Designing an antibody Fv against CspC

The target is cold shock-like protein CspC from Escherichia coli: AKIKGQVKWFNESKGFGFITPADGSKDVFVHFSAIQGNGFKTLAEGQNVEFEIQDGQKGPAAVNVTAI

The starting antibody Fv has heavy (H:) and light (L:) chains, each numbered sequentially, while target residues take no prefix: VH: EVTLKESGPALVKPTQTLTLTCTFSGFSLDSEDKAGGWIRQPPGKALEWLANIYYLDKKFYNPSLKNRLTISKDTSKNQVVLTMTNMDPVDTATYYCARGRGYTFDVWGQGTMVTVSS VL: DIQMTQSPSSLSASVGDRVTITCLASEDIRNRLAWYQQKPGKAPKLLIYAASTLQSGVPSRFSGSGSGTDYTLTISSLQPEDFATYYCQQYYSFPYTFGGGTKVEIK

Structure prediction before any mutation:
Amino acid sequence: AKIKGQVKWFNESKGFGFITPADGSKDVFVHFSAIQGNGFKTLAEGQNVEFEIQDGQKGPAAVNVTAI
Amino acid sequence: EVTLKESGPALVKPTQTLTLTCTFSGFSLDSEDKAGGWIRQPPGKALEWLANIYYLDKKFYNPSLKNRLTISKDTSKNQVVLTMTNMDPVDTATYYCARGRGYTFDVWGQGTMVTVSS
Amino acid sequence: DIQMTQSPSSLSASVGDRVTITCLASEDIRNRLAWYQQKPGKAPKLLIYAASTLQSGVPSRFSGSGSGTDYTLTISSLQPEDFATYYCQQYYSFPYTFGGGTKVEIK
Repeated sequence: AKIKGQVKWFNESKGFGFITPADGSKDVFVHFSAIQGNGFKTLAEGQNVEFEIQDGQKGPAAVNVTAI
Repeated sequence: EVTLKESGPALVKPTQTLTLTCTFSGFSLDSEDKAGGWIRQPPGKALEWLANIYYLDKKFYNPSLKNRLTISKDTSKNQVVLTMTNMDPVDTATYYCARGRGYTFDVWGQGTMVTVSS
Repeated sequence: DIQMTQSPSSLSASVGDRVTITCLASEDIRNRLAWYQQKPGKAPKLLIYAASTLQSGVPSRFSGSGSGTDYTLTISSLQPEDFATYYCQQYYSFPYTFGGGTKVEIK
């Protein structure tokens, strides 16, 4: 199920950051490879997104991340 | 020290399937910010990107070869595997595996020469 | 797909010369460009990313510049060990694409 959230920060050099879910749950790791769409895969601080959570080796991670 | 080593056959006949394995040493493919990638170079020609595999198995393929390529990883063996079907003499090249860090390839294997001929 | 056009395809220069290599992208890649060095029989080595950021361990005589569609690699004082072929690569969008290469020969 899709979850809404807001980008907390994203490091454009390293290609990863964190999203704060709108429902108040813990911040979720996001890697640029999870970002949908054309063009350069990056996010901006404060950007509204929809995403899904998948369990990774180091905790939950965002997948299928779309700007909204 | 981070190293990558390609392994696989040096000679493949036309129509056969090529399987190449890249073994990583000195770091773990479990890392969120690392990727495995494959790039090839025909003799005397430019580099051509083939495929990347990222954290949580997200995969990207060169669309000109999409139906022929499969990339996978085995984190327990610290390996990335490339399979390429229906090999043709034009696929003769040196095949490199490389580590992605951020958006670029910061460490490359030495490459393995694959010749496709009858 | 974004095409990368390198020029020149080859050049010869003397030790100590300033060398420039250009790379033209078919569309704006917003500085998402890397430069690689490849010596004969060896794997490529990352020199520069983000158009101008020097990879750790790369000598300061290498520099990158440019924006939009036009990018340049400069070697400020050519050394004998700089004999190689240089490739640009865009990482703005998939598929990642490389330039055709520039072979640098030392006179």

All structures and outcomes described here are computed by a structural model, so they are plausible predictions that no measurement has verified.

1. What happens when H:K58W and H:F60S replace two residues that rest on the target's Ser33, with H:Phe60 also reaching Lys41? The pair is predicted to be strongly deleterious. No reliable binding arrangement emerges, so contacts cannot show which mutation is responsible.

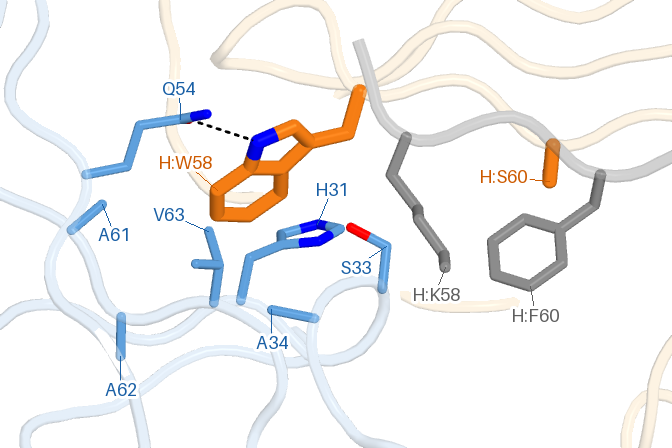
H:K58W and H:F60S are shown with old side chains in gray, new ones in orange, and target residues, including Ser33, Ala34 and Val63, in blue. In every panel, a dashed line is a polar contact in that particular model; the text counts only contacts that most of the models share.

2. How do H:K58F, H:Y103R and L:R32K fare together? H:Lys58 touches Ser33, while H:Tyr103 contacts Gly15, Phe32 and Phe40 and hydrogen-bonds to the Lys41 backbone. L:Arg32 touches Phe40 and forms a salt bridge with Glu12. Predicted binding is improved, and all three enter the working design. H:Phe58 adds Ala34 and Val63 contacts, H:Arg103 bonds to both the Glu12 and Lys41 backbones, and L:Lys32 keeps its predecessor's partners. Extra nonpolar packing and hydrogen bonding may both contribute.

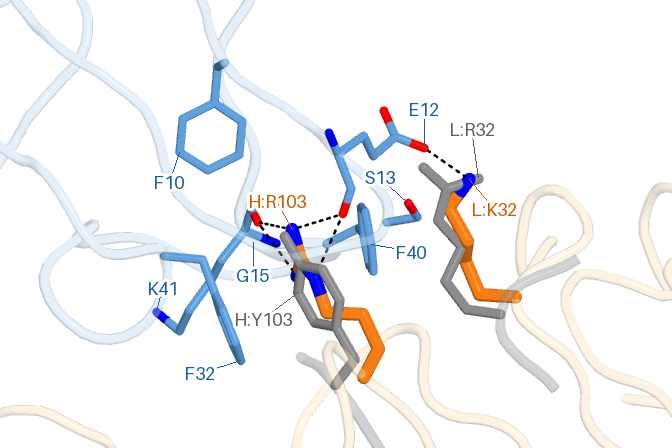
H:Y103R and L:R32K are shown with target Glu12, Phe32, Phe40 and Lys41.

3. What do H:E32P and L:F94E do? H:Glu32 lies against Phe16 and Phe29, its backbone bonded to His31, and L:Phe94 touches Lys41. The pair is predicted to be neutral and is not kept. Proline preserves the contacts and L:Glu94 forms a salt bridge with Lys41, perhaps offset by H:Phe60 leaving Lys41 and H:Arg103 losing its Glu12 bond.

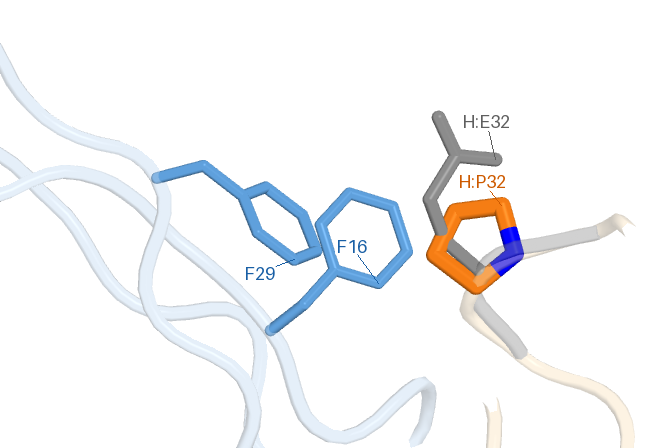
H:E32P is shown beside target Phe16 and Phe29.

4. Do H:E32D and L:R30N make a difference? H:Glu32 contacts Phe16, Phe29 and His31, whereas L:Arg30 has no lasting target partner. The predicted effect is strongly negative. The shorter aspartate loses Phe16, and nearby H:Asp30 trades its salt bridge to the target's Lys58 for a backbone hydrogen bond. Poorer seating of this loop may be the cause.

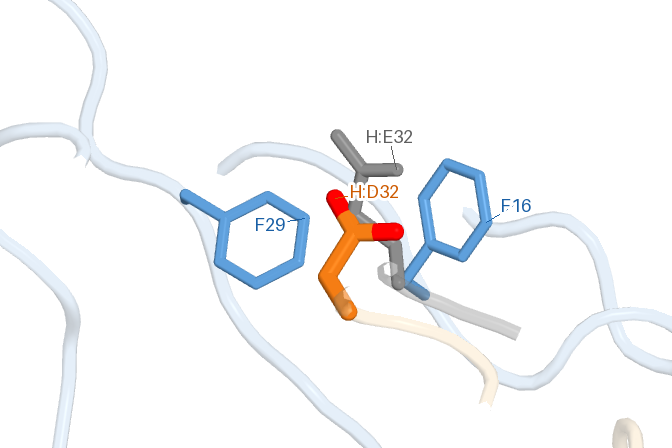
H:E32D is shown beside target Phe16 and Phe29.

5. What if H:K34M accompanies H:E32P and L:F94E? H:Lys34 has no steady target contact, H:Glu32 meets Phe16, Phe29 and His31, and L:Phe94 meets Lys41. This set is predicted to weaken binding. L:Glu94 only grazes Lys41, H:Phe58 loses Val63, and H:Phe60 loses Ser33 and Lys41. Comparison with trial 3 implicates H:K34M, presumably acting indirectly through loop shape.

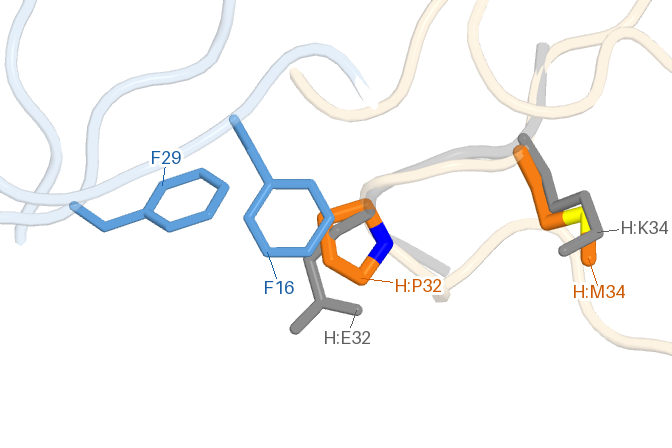
H:E32P and H:K34M appear with target Phe16 and Phe29.

6. How does the interface respond to H:D33W and H:Y54T? H:Asp33 touches Lys14, and H:Tyr54 spans His31, Phe32 and Ser33. These mutations are expected to reduce affinity sharply. The binder cannot be placed with confidence, so crowding by tryptophan and lost aromatic packing are only guesses.

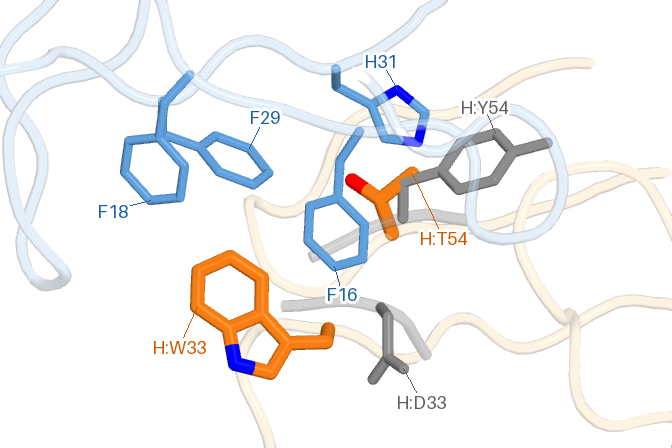
H:D33W and H:Y54T appear with target Phe16, Phe29 and His31, with the old binder overlaid on the new pose.

7. What comes of adding a ring to CDR-H3 with H:G102F? The glycine only brushes Ser13, Lys14 and Phe32. The mutation is predicted to be slightly beneficial and joins the working design. H:Phe102 settles against Ser13, probably supplying contact surface that glycine lacks.

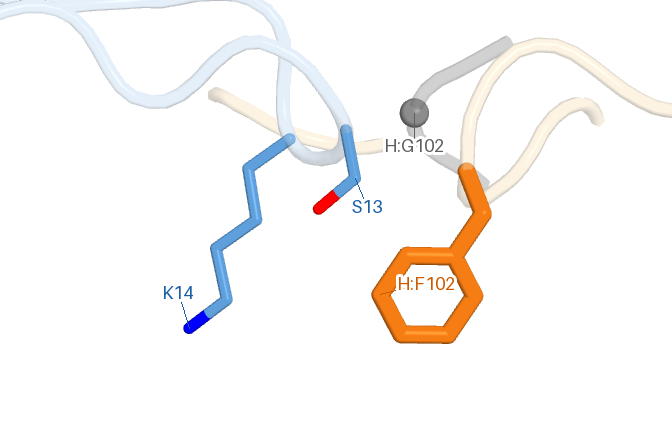
H:G102F is shown beside target Ser13 and Lys14.

8. How do H:E32P and L:F94E behave with H:Phe102 present? H:Glu32 still contacts Phe16, Phe29 and His31, and L:Phe94 touches Lys41. The predicted effect is slightly positive, and both are kept. Proline retains the contacts and may stiffen CDR-H1, while L:Glu94 pairs with the oppositely charged Lys41. Unlike in trial 3, H:Arg103 keeps its Glu12 bond, which may explain the small difference.

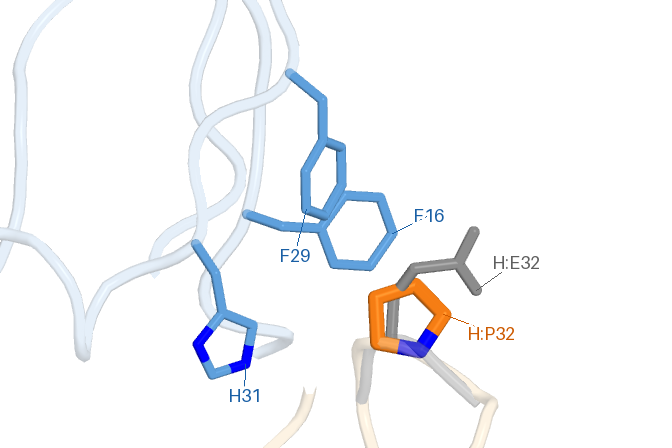
H:E32P appears with target Phe16, Phe29 and His31.

9. What follows from H:D33W, L:Y91V and L:Y92D? H:Asp33 touches Lys14 and both tyrosines rest on Phe40, with L:Tyr92 also meeting Gly39 and bonding backbone to backbone with Phe40. Predicted binding is greatly reduced, and the complex has no dependable geometry. Removing rings around Phe40 could be costly, but H:D33W, shared with trial 6, is also suspect.

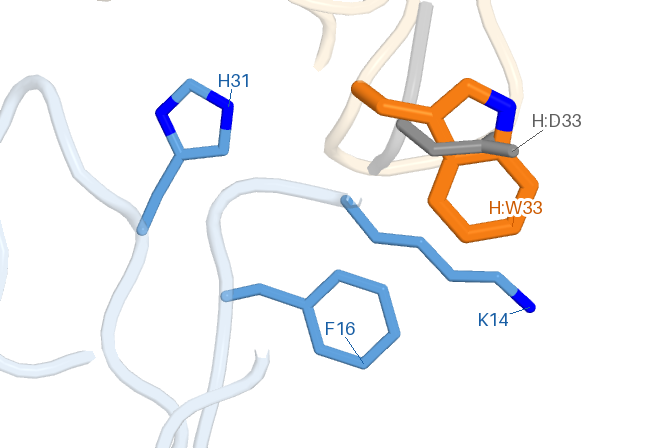
H:D33W appears with target Lys14, Phe16 and His31.

10. Where do H:Y55Q and L:K32L lead? H:Tyr55 contacts Phe29, His31 and the target's Lys58, while L:Lys32 pairs with Glu12 and touches Phe40. Together they are predicted to weaken binding severely. The new contacts are uncertain, but leucine cannot form a salt bridge and glutamine offers Phe29 no ring, so either could matter.

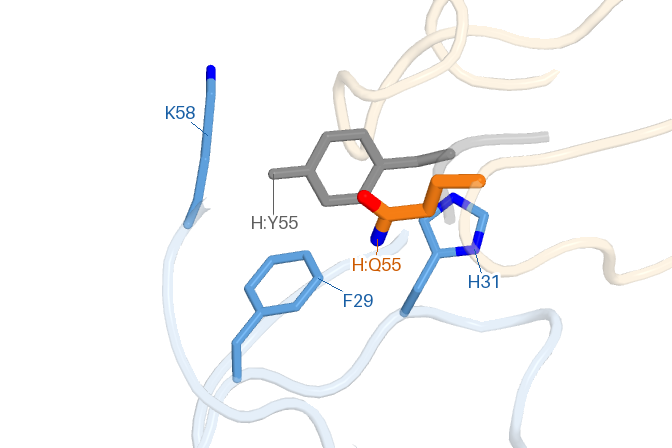
H:Y55Q is shown with target Phe29, His31 and Lys58.

11. What is the effect of H:S31D with H:F60L? The serine has no stable target contact, and the phenylalanine touches Ser33. The pair is expected to enhance affinity slightly and enters the working design. H:Leu60 reaches Phe32 as well as Ser33, and several neighboring contacts shift. Leucine may fit better, though H:Asp31, still without a partner, could contribute through its charge.

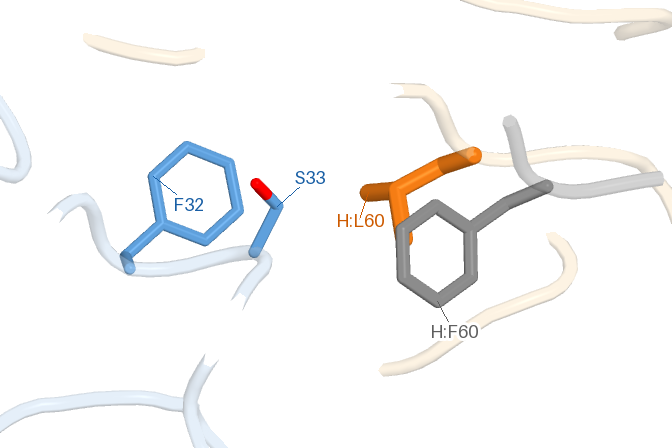
H:F60L is shown beside target Phe32 and Ser33.

12. What about H:L56V and L:Y92H? H:Leu56 lies against the target's Phe29 and Lys58, and L:Tyr92 against Gly39 and Phe40. Predicted binding is reduced. Histidine keeps both partners and adds a backbone bond to Phe40, but the shorter valine loses Phe29, suggesting that reach matters at H:56.

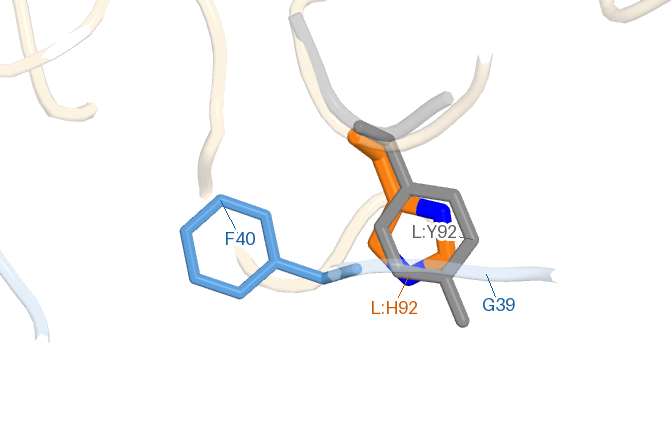
L:Y92H is shown beside target Gly39 and Phe40.

13. What if the reversions H:F58K and H:F102G accompany L:K32Y? H:Phe58 covers His31, Ala34, Ala61 and Val63, H:Phe102 touches Ser13 and Lys14, and L:Lys32 meets Glu12 and Phe40. The combination is predicted to be highly deleterious. Both reverted residues merely skim the target, and L:Tyr32 replaces the Glu12 salt bridge with a hydrogen bond. These losses probably add up.

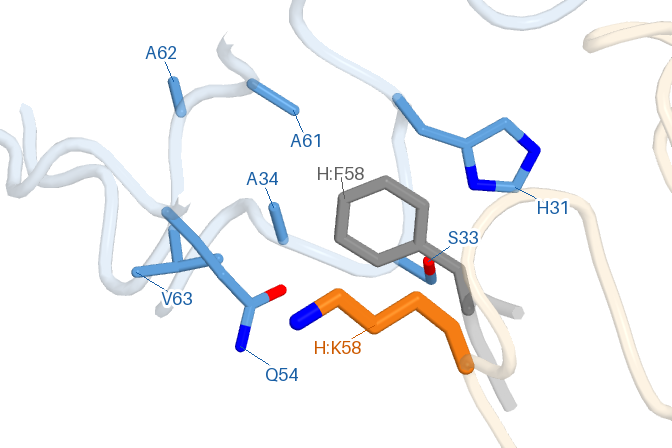
H:F58K appears with target His31, Ala34, Ala61 and Val63.

14. How do H:Y55V, H:R103Y and L:Y92T play out? H:Tyr55 touches Phe29, and L:Tyr92 touches Gly39 and Phe40. H:Arg103 bonds to the Glu12 and Lys41 backbones while contacting Ser13, Phe32 and Phe40. A large drop in affinity is expected. Valine and threonine retain the old partners, but H:Tyr103 keeps only Phe32, making the loss of arginine a plausible, unisolated cause.

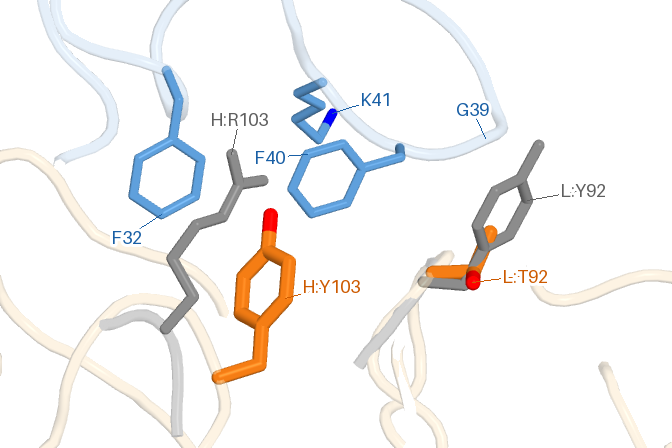
H:R103Y and L:Y92T appear with target Phe32, Gly39, Phe40 and Lys41, with the old binder overlaid on the new pose.

15. What happens with H:F102W, H:R103Y and L:Y91M? H:Phe102 rests on Ser13 and Lys14, H:Arg103 links the Glu12 and Lys41 backbones, and L:Tyr91 grazes Phe40. The predicted effect is strongly negative. Tryptophan makes only faint contact, tyrosine loses the Lys41 bond, and methionine finds no steady partner. A poorer CDR-H3 fit may be responsible, along with a lost salt bridge at H:Asp30.

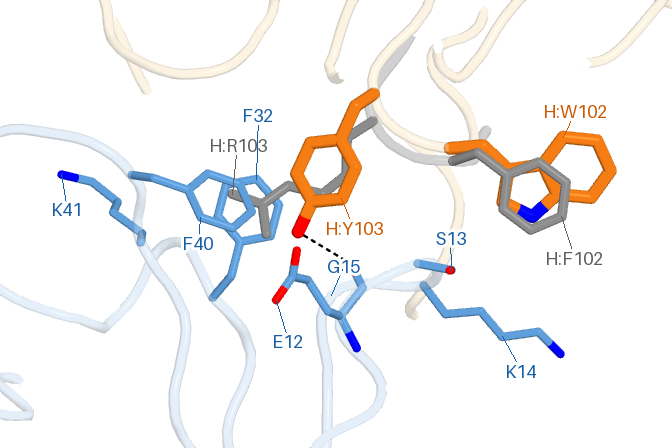
H:R103Y and H:F102W appear with target Glu12, Ser13, Lys14, Phe40 and Lys41.

16. What does H:Y54S do alone? The tyrosine lies across His31, Phe32 and Ser33. This mutation is predicted to weaken binding. Serine retains only His31, probably because it is too small to span the patch.

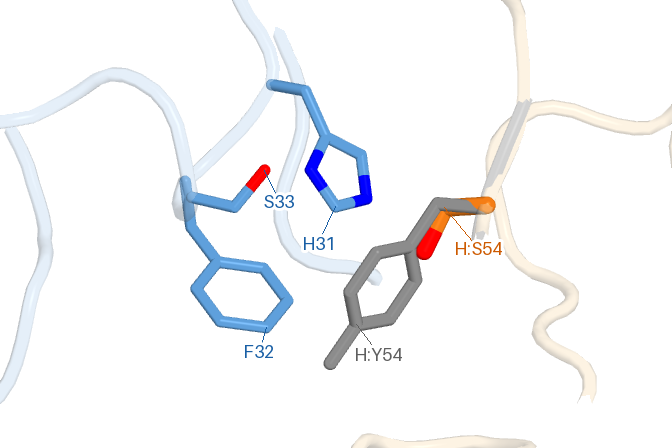
H:Y54S is shown with target His31, Phe32 and Ser33.

17. Does adding a hydroxyl through H:F102Y matter? The phenylalanine contacts Ser13 and Lys14. Predicted binding is essentially unchanged, and the working design keeps phenylalanine. Tyrosine touches the same residues, suggesting that the shared ring does the work.

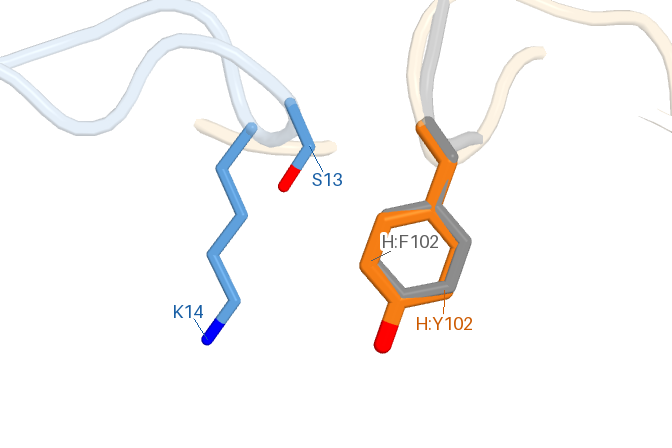
H:F102Y is shown beside target Ser13 and Lys14.

The best design is the working design from trial 11, with predicted binding much improved over the start. It carries H:S31D, H:E32P, H:K58F, H:F60L, H:G102F, H:Y103R, L:R32K and L:F94E: VH: EVTLKESGPALVKPTQTLTLTCTFSGFSLDDPDKAGGWIRQPPGKALEWLANIYYLDFKLYNPSLKNRLTISKDTSKNQVVLTMTNMDPVDTATYYCARGRFRTFDVWGQGTMVTVSS VL: DIQMTQSPSSLSASVGDRVTITCLASEDIRNKLAWYQQKPGKAPKLLIYAASTLQSGVPSRFSGSGSGTDYTLTISSLQPEDFATYYCQQYYSEPYTFGGGTKVEIK

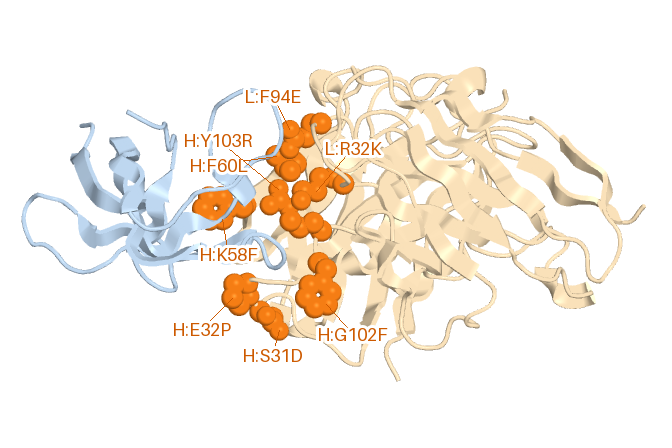
The final complex shows the target in pale blue and the binder in pale orange, with side chains that differ from the start as orange spheres.

The predictions favor a binder that covers CspC's aromatic and nonpolar patches. H:Pro32, H:Tyr55 and H:Leu56 gather around Phe29, H:Tyr54 and H:Leu60 cover Phe32 and Ser33, H:Phe58 reaches Ala34 and Val63, and L:Tyr92 lies on Phe40. Single mutations give the clearest evidence, supporting tyrosine over serine at H:54 and, more modestly, phenylalanine or tyrosine at H:102.

Around that packing, they favor matched polar partners: arginine at H:103 for the Glu12 and Lys41 backbones, lysine at L:32 for Glu12, and acidic residues at L:94 and H:30 for the target's Lys41 and Lys58, respectively.

They disfavor shrinking H:Tyr54, H:Tyr55 or H:Leu56, replacing the tyrosines at L:91 and L:92, and removing positive charge at H:34, H:103 or L:32. Aspartate at H:32 and tryptophan at H:33, H:58 or H:102 also appear only in poorer designs. Most of these warnings come from combined mutations, so each individual one remains tentative.